User: The target is protein GrpE from Ligilactobacillus equi.

Target sequence: MTDKYYRAEAEMANMTKRMKKEQEQILKYQGQDLIKEILPSLDNLNRALEIEVDDEASVQLKKGVEMVASGVENALKNHHVEKIASLGEKFDPTKHQAVQSVPVEDGQEADTIVQVFQDGYMLKDRVLRPAMVVVAQ

Starting binder: DDEEFFDDILRQLLARVAPAIEFLKSKAKSSDDDDDKKIRRLFKIVATDAIDILKKLASRTDDDDMRRVVEKLERLANQ

This is the structural model for those sequences.
């Protein structure tokens, strides 16, 4: 076999390896753009759950809202889109965005998240949107 | 592939959203006082956002029956 033949086979093998790696990356994160477009609507569903209700009929209505919001989050979770752990966690600038800080209270550790303004989400190991949080400093 | 991925999410979500919308709509019609009007407004806002999610998912599916189901739910939520 000639040196040109071996060099051509090596080039084809390298191209195949690169194409396979690129396909794996596409498949790993497929759908992330649509998922990012859904998140604002999910935020609105979750915000509606913060409305206080006190009569039995209103409680049942709110339970229906919870079913819808929970259904969306469960469907996302089944496809590896998960909420970023935030409240009570240490601030992590790769996952969280501090939009406000408050003084550390007795018994609190510095750089602990004390409030979540907006949930963040990950697709597998990629942050789709950081959580917007309040940090104790 | 993309279509199969979004079709699966759409099917799971429809199974939960459709009964929830019908249930919420049924309960929202049961009274006419001002507090119930506020809750019906909240339901309409919530149903709108759930329908928006369904429509975005359906735009990526190759299933005409599922798209028609989503359109029917949208009409029901807007009544």
């Amino acid at each position: 076999m000639t040196d040109k033949y071996y060099r051509a086979e090596a080039e084809m093998a390298n191209m195949t390896k690169r194409m396979k790696k690129e396909q794996e990356q596409i498949l790993k994160y497929q759908g992330q753009d649509l998922i990012k477009e859904i998140l604002p609507s999910l935020d609105n569903l979750n915000r509606a759950l913060e409305i206080e209700v006190d009569d039995e009929a209103s409680v049942q209505l709110k339970k229906g809202v919870e079913m819808v919001a929970s259904g969306v989050e469960n469907a996302l979770k089944n496809h590896h889109v998960e909420k970023i752990a935030s409240l009570g966690e240490k601030f992590d600038p790769t996952k969280h965005q501090a939009v406000q800080s408050v003084p550390v209270e007795d018994g609190q550790e510095a750089d602990t998240i004390v409030q979540v303004f907006q949930d963040g989400y990950m697709l597998k190991d990629r942050v789709l949107r950081p959580a917007m949080v309040v940090v104790a400093q | 592939d993309d279509e199969e991925f979004f079709d699966d999410i759409l099917r799971q979500l429809l199974a939960r959203v459709a009964p929830a919308i019908e249930f919420l709509k049924s309960k929202a019609k049961s009274s006419d006082d001002d507090d119930d009007k506020k809750i019906r407004r909240l339901f309409k806002i919530v149903a709108t956002d759930a329908i928006d999610i369904l429509k975005k998912l359906a735009s990526r599916t190759d299933d005409d029956d599922m798209r028609r189901v989503v359109e029917k739910l949208e009409r029901l939520a807007n009544q």

Every structure and outcome here is computed, with no affinity measured. In the binder, Leu24 and Lys27 both rest against target Leu61. What do L24M and K27V do together?

Model: The pair is predicted to boost binding and becomes the running best. Met24 reaches target Gly64 and Val65 as well as Leu61, while Val27 meets Ala57 and Gln60. Nonpolar side chains probably suit this largely hydrophobic stretch, though neither edit can be credited separately.

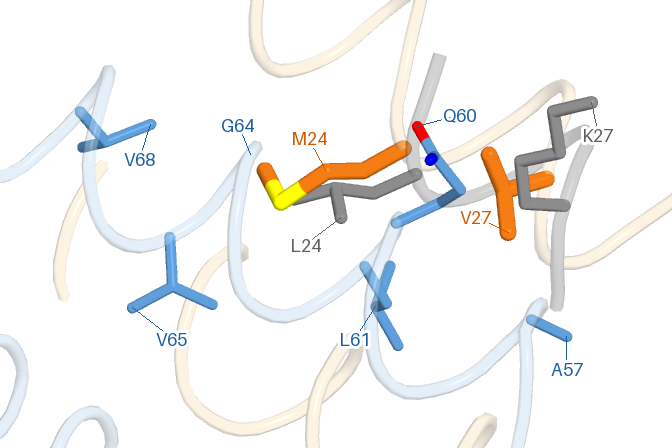
L24M and K27V near target Ala57, Gln60, Leu61, Gly64 and Val65, with old side chains gray, new ones orange and target residues blue. In every panel, a dashed line is a polar contact in that particular model; the discussion ignores those that don't recur across predictions.

User: Binder Ile9 touches target His79. What about I9L?

Model: Predicted binding is improved, so the edit stays. Leu9 adds target Ala75 while keeping His79. Leucine branches farther from the backbone and favors helices, and either may help.

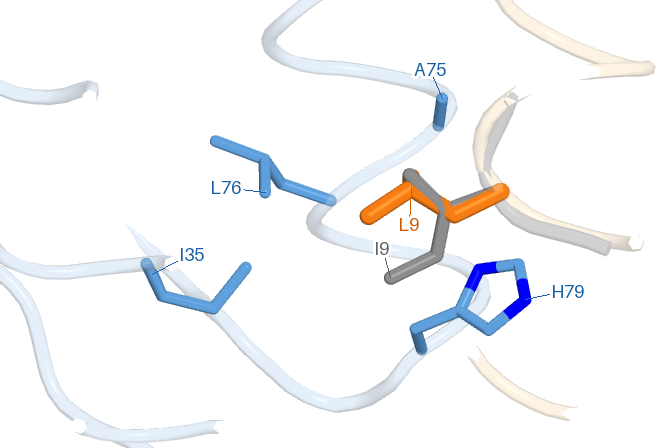
I9L with target Ile35, Ala75, Leu76 and His79.

User: Next are D2N and Q12H. Binder Asp2 grazes target Gln30 and Gly31, and Gln12 hydrogen-bonds to target Asn78.

Model: The predicted effect is negative, and both are dropped. Asn2 gains a hydrogen bond to target Gln30, but His12 lies against His79 without the bond to Asn78. That lost bond or the lost charge could be responsible.

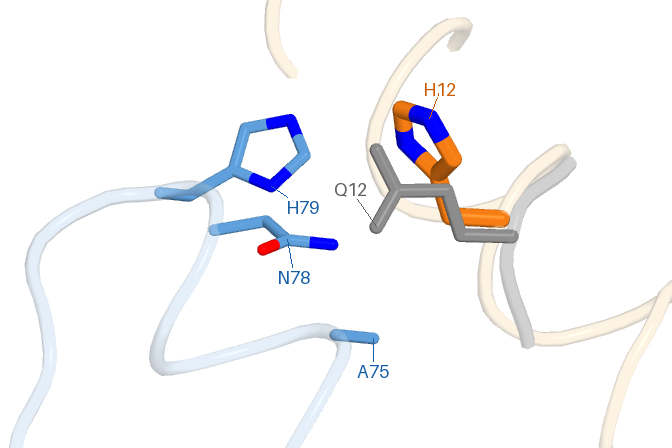
Q12H beside target Ala75, Asn78 and His79.

User: And D2L, replacing that lightly touching aspartate?

Model: Predicted binding is sharply reduced. Leu2 finds target Leu27, but binder Asp8 loses its hydrogen bond to His79 and binder Val17 leaves Val68. An acid may be useful here because negative charge stabilizes the start of a helix.

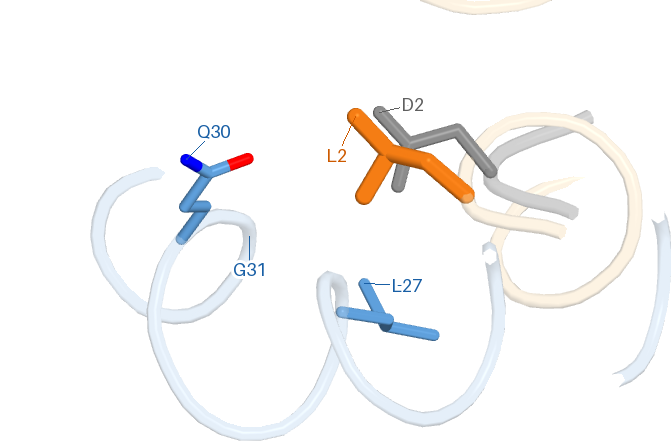
D2L near target Leu27, Gln30 and Gly31.

User: Binder Arg16 lies over target Gly71. How does R16H fare?

Model: It is a poorer predicted binder. His16 still covers Gly71, while contacts shift elsewhere, with binder Phe43 leaving target Leu61. The local contacts offer no clear explanation.

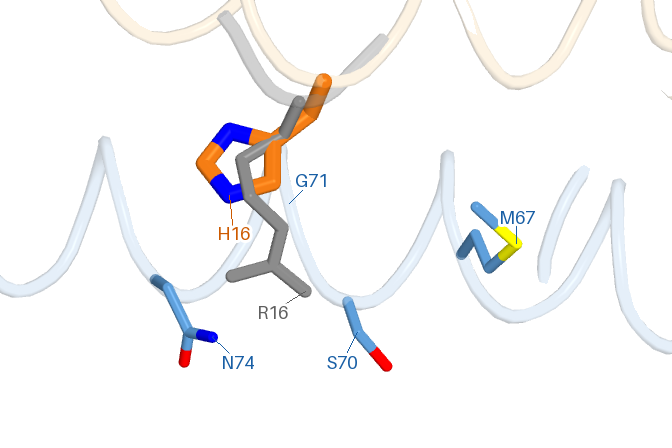
R16H with target Met67, Ser70, Gly71 and Asn74.

User: What about L9N, V27Y and I39L together? Binder Leu9 touches target Ala75 and His79, Val27 touches Ala57 and Gln60, and Ile39 touches Ala57.

Model: The predicted effect is strongly negative. No reliable pose emerges, so new contacts cannot be described. A polar residue at 9 or a bulky ring at 27 might disrupt packing, but this candidate cannot separate the causes.

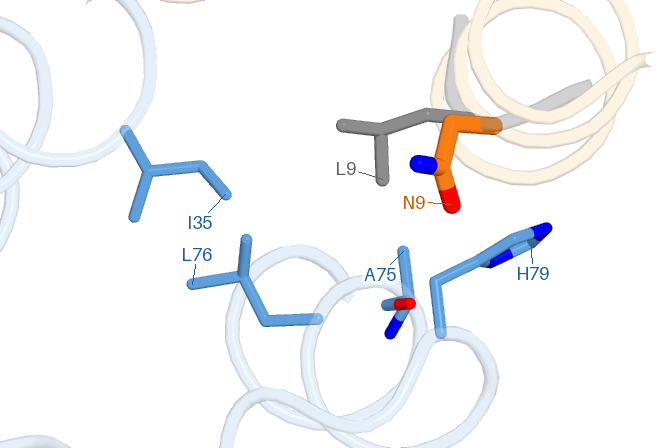
L9N with target Ile35, Ala75, Leu76 and His79.

User: Binder Ala20 sits against target Met67. What does A20S do?

Model: It is predicted to diminish binding. Ser20 only brushes target Gly64 and Met67, and binder Phe23 and Phe43 lose contact with Gly64 and Leu61, respectively. A hydroxyl is probably a poor match for this nonpolar patch.

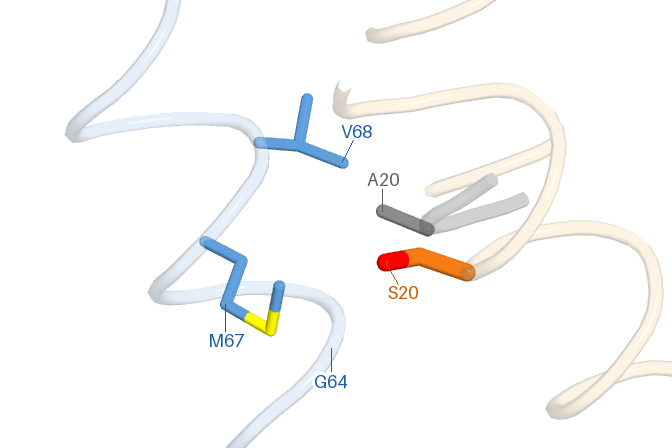
A20S facing target Gly64, Met67 and Val68.

User: Now D2E, F5Y and I45F. Binder Asp2 grazes target Gln30 and Gly31, Phe5 rests on His79, and Ile45 has no lasting target contact.

Model: This candidate is predicted to bind more tightly and becomes the running best. Glu2 hydrogen-bonds to target Gln30, Tyr5 keeps the His79 packing and hydrogen-bonds to its backbone, and Phe45 reaches Asn44. Each adds an interaction, so any could contribute.

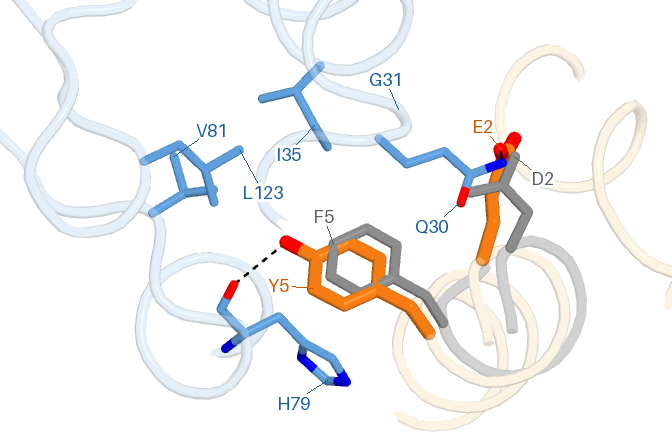
F5Y and D2E with target Gln30, Gly31, Ile35, His79, Val81 and Leu123.

User: With binder Tyr5 packed against target His79 and bonded to its backbone, what happens with Y5W?

Model: Predicted binding is reduced. Trp5 spreads over target Gln30, Gly31, Ile35 and His79, but the backbone bond disappears. Binder Glu2 also stops packing against Gln30, and Phe6 against Ile35, suggesting that the larger ring displaces its neighbors.

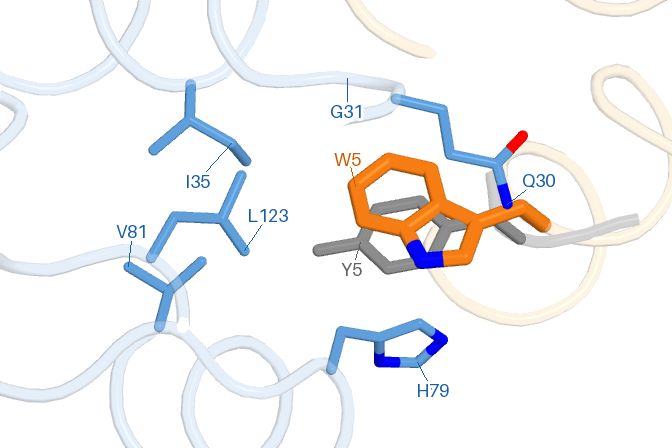
Y5W among target Gln30, Gly31, Ile35, His79, Val81 and Leu123.

User: And Y5A, at the same tyrosine?

Model: That is a far poorer predicted binder. Ala5 scarcely reaches target His79, and binder Phe6 and Leu9 lose Ile35 and Leu76, respectively. Tyrosine seems to offer the right amount of bulk along with a well-placed hydroxyl.

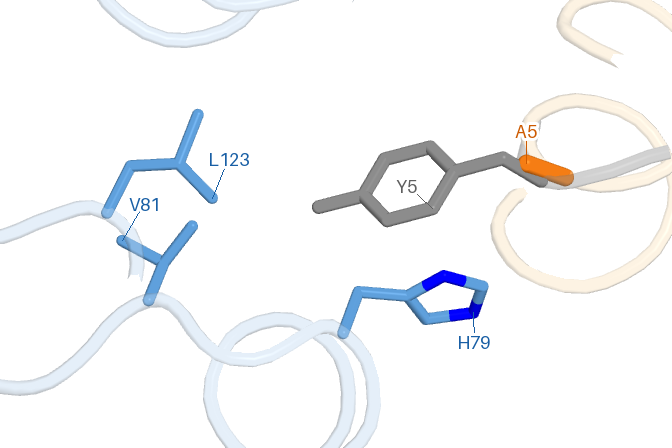
Y5A near target His79, Val81 and Leu123.

User: Consider A20S, F43Y and A50V. Binder Ala20 touches target Met67, Phe43 touches Leu61, and Ala50 just skims Leu45 and Val68.

Model: The combination is predicted to bind much more weakly. Ser20 makes only glancing contact, Tyr43 stays on target Leu61, and Val50 presses against Leu45 and Val68. Binder Ile53 loses target Val72, perhaps through crowding. A20S was already unfavorable alone, but the other edits' shares are unclear.

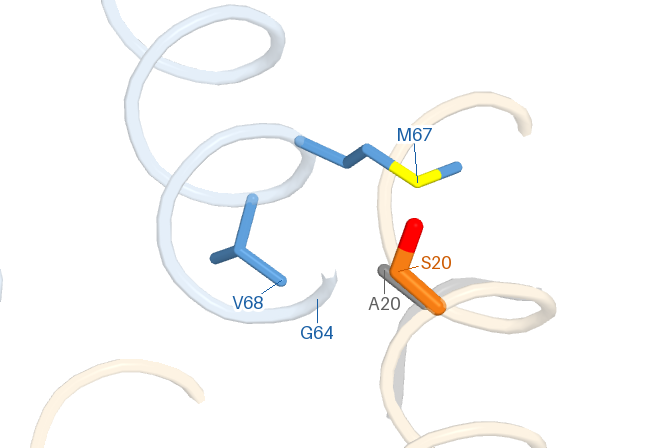
A20S beside target Gly64, Met67 and Val68.

User: What about I39L with F43H? Binder Ile39 meets target Ala57 and Ser58, and Phe43 meets Leu61.

Model: Predicted binding is greatly reduced. Neither Leu39 nor His43 holds a consistent target contact. The smaller, more polar histidine may cover target Leu61 poorly, though this pair alone cannot establish that.

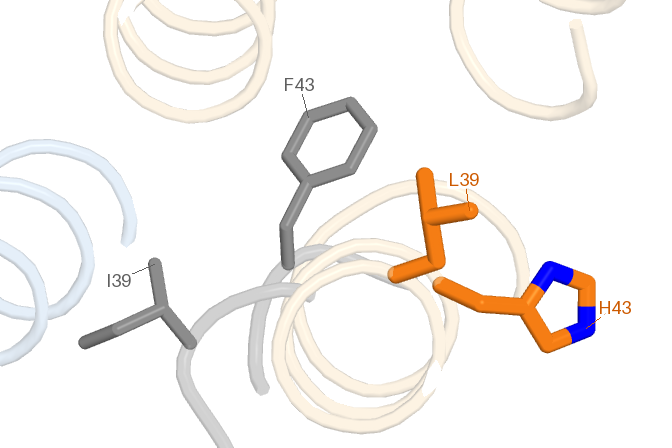
I39L and F43H, with the old binder overlaid on the new pose and no target residue near enough to draw.

User: Next come L9D and L42I. Binder Leu9 touches target Ala75, Leu76 and His79, with its backbone bonded to His79, while Leu42 touches Leu61.

Model: The predicted effect is heavily negative. Asp9 keeps target Ala75 and hydrogen-bonds to His79 but loses Leu76, and binder Tyr5 loses its bond to the His79 backbone. Ile42 remains on Leu61. Partly burying a charge at 9 is the likelier cause, although it is not isolated.

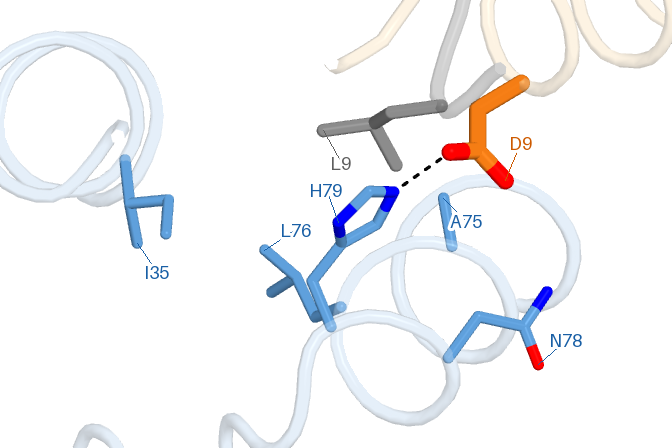
L9D with target Ile35, Ala75, Leu76, Asn78 and His79.

User: How about V27A and D49E? Binder Val27 touches target Ala57 and Gln60. Asp49 lies against Ser41, Asn44 and Leu45 and hydrogen-bonds to Asn44.

Model: Predicted binding is essentially unchanged, and the running best stands. Ala27 keeps only target Gln60. Glu49 adds a hydrogen bond to Ser41, while binder Asp52 loses its own bond to that serine. The gains and losses may cancel.

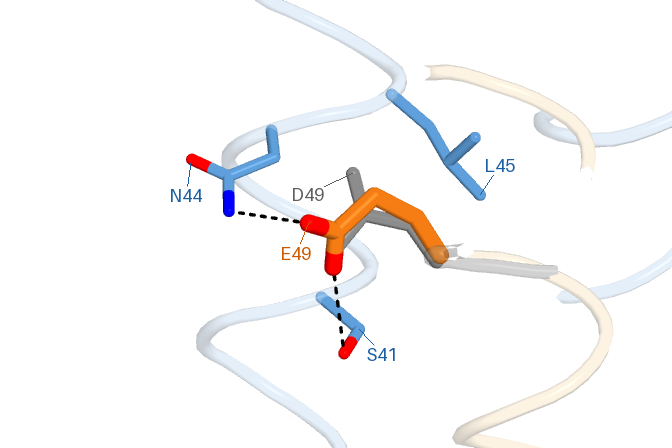
D49E beside target Ser41, Asn44 and Leu45.

User: What does F43Y do alone, where binder Phe43 rests on target Leu61?

Model: It is predicted to bind more weakly. Tyr43 keeps the same partner, so the contacts do not explain the drop. Possibly the hydroxyl sits in nonpolar surroundings without a hydrogen bond to compensate.

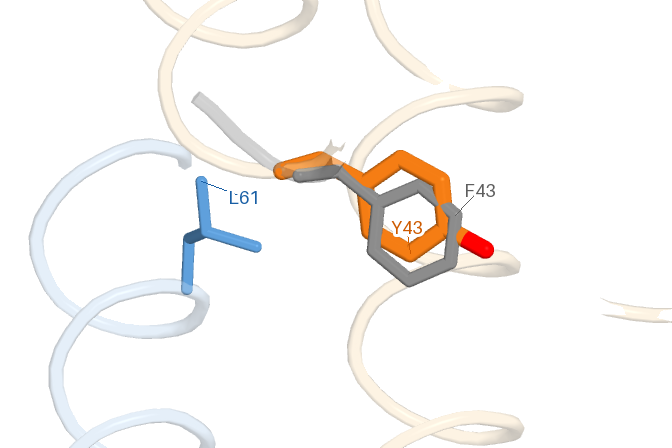
F43Y next to target Leu61.

User: And I39L alone, where binder Ile39 touches target Ala57 and Ser58?

Model: The predicted effect is about neutral, so Ile39 stays. Leu39 keeps both contacts and adds target Leu61. Since this swap is tolerated, F43H looks like the main problem in their earlier pairing.

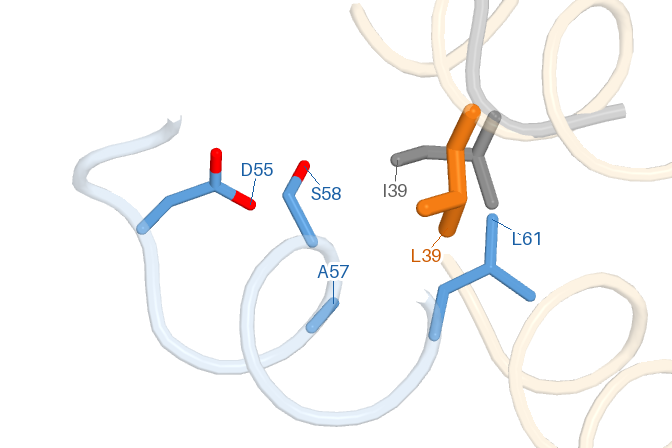
I39L near target Asp55, Ala57, Ser58 and Leu61.

User: Binder Asp49 lies against target Ser41, Asn44 and Leu45, with a hydrogen bond to Asn44. What about D49N?

Model: It is a better predicted binder and becomes the running best. Asn49 preserves all those interactions, and binder Phe45 gains target Ala48. A neutral amide probably costs less to bury beside Leu45 than a carboxylate does.

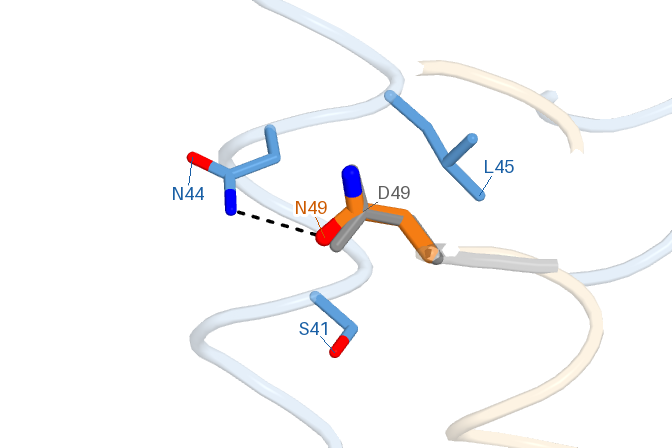
D49N with target Ser41, Asn44 and Leu45.

User: Which design is best overall, and what does this target want?

Model: The best carries D2E, F5Y, I9L, L24M, K27V, I45F and D49N. It is predicted to bind much more tightly than the starting binder, with a confidently modelled interface.

Final binder: DEEEYFDDLLRQLLARVAPAIEFMKSVAKSSDDDDDKKIRRLFKFVATNAIDILKKLASRTDDDDMRRVVEKLERLANQ

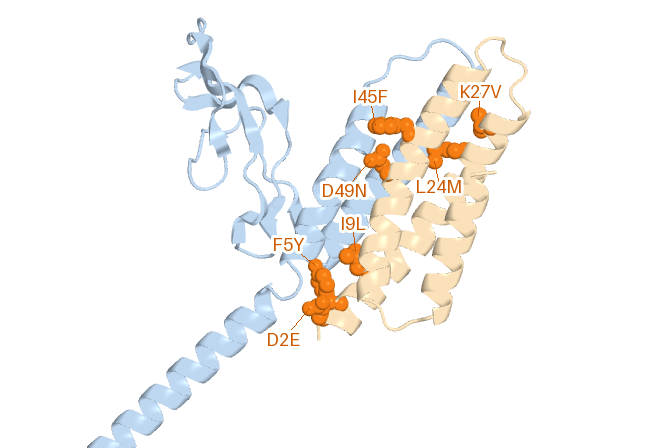
The whole final complex, with the target pale blue, the binder pale orange and side chains that differ from the start as orange spheres.

The predictions favor nonpolar packing by two binder helices, supported by well-placed hydrogen bonds. On the first helix, they favor tyrosine at 5 against target His79, leucine at 9 against Ala75, Leu76 and His79, and alanine at 20 against Met67. Arginine is preferred to histidine at 16. Glu2, Met24 and Val27 belong to favorable combinations, as does Phe45 on the second helix, but their individual value is uncertain.

On that second helix, the predictions favor phenylalanine at 43 near target Leu61 and a neutral amide at 49 bonded to Asn44, while isoleucine and leucine both suit 39. Binder Phe6, Leu13, Val17, Val46 and Ile53 supply further hydrophobic contacts in the model, though none was varied.

The predictions disfavor leucine at 2, tryptophan or alanine at 5, serine at 20 and more polar rings at 43. Polar residues at 9 also look risky, though they appear only alongside other edits. Extra contact alone is a poor guide when it comes at the expense of a hydrogen bond or a neighbor's packing.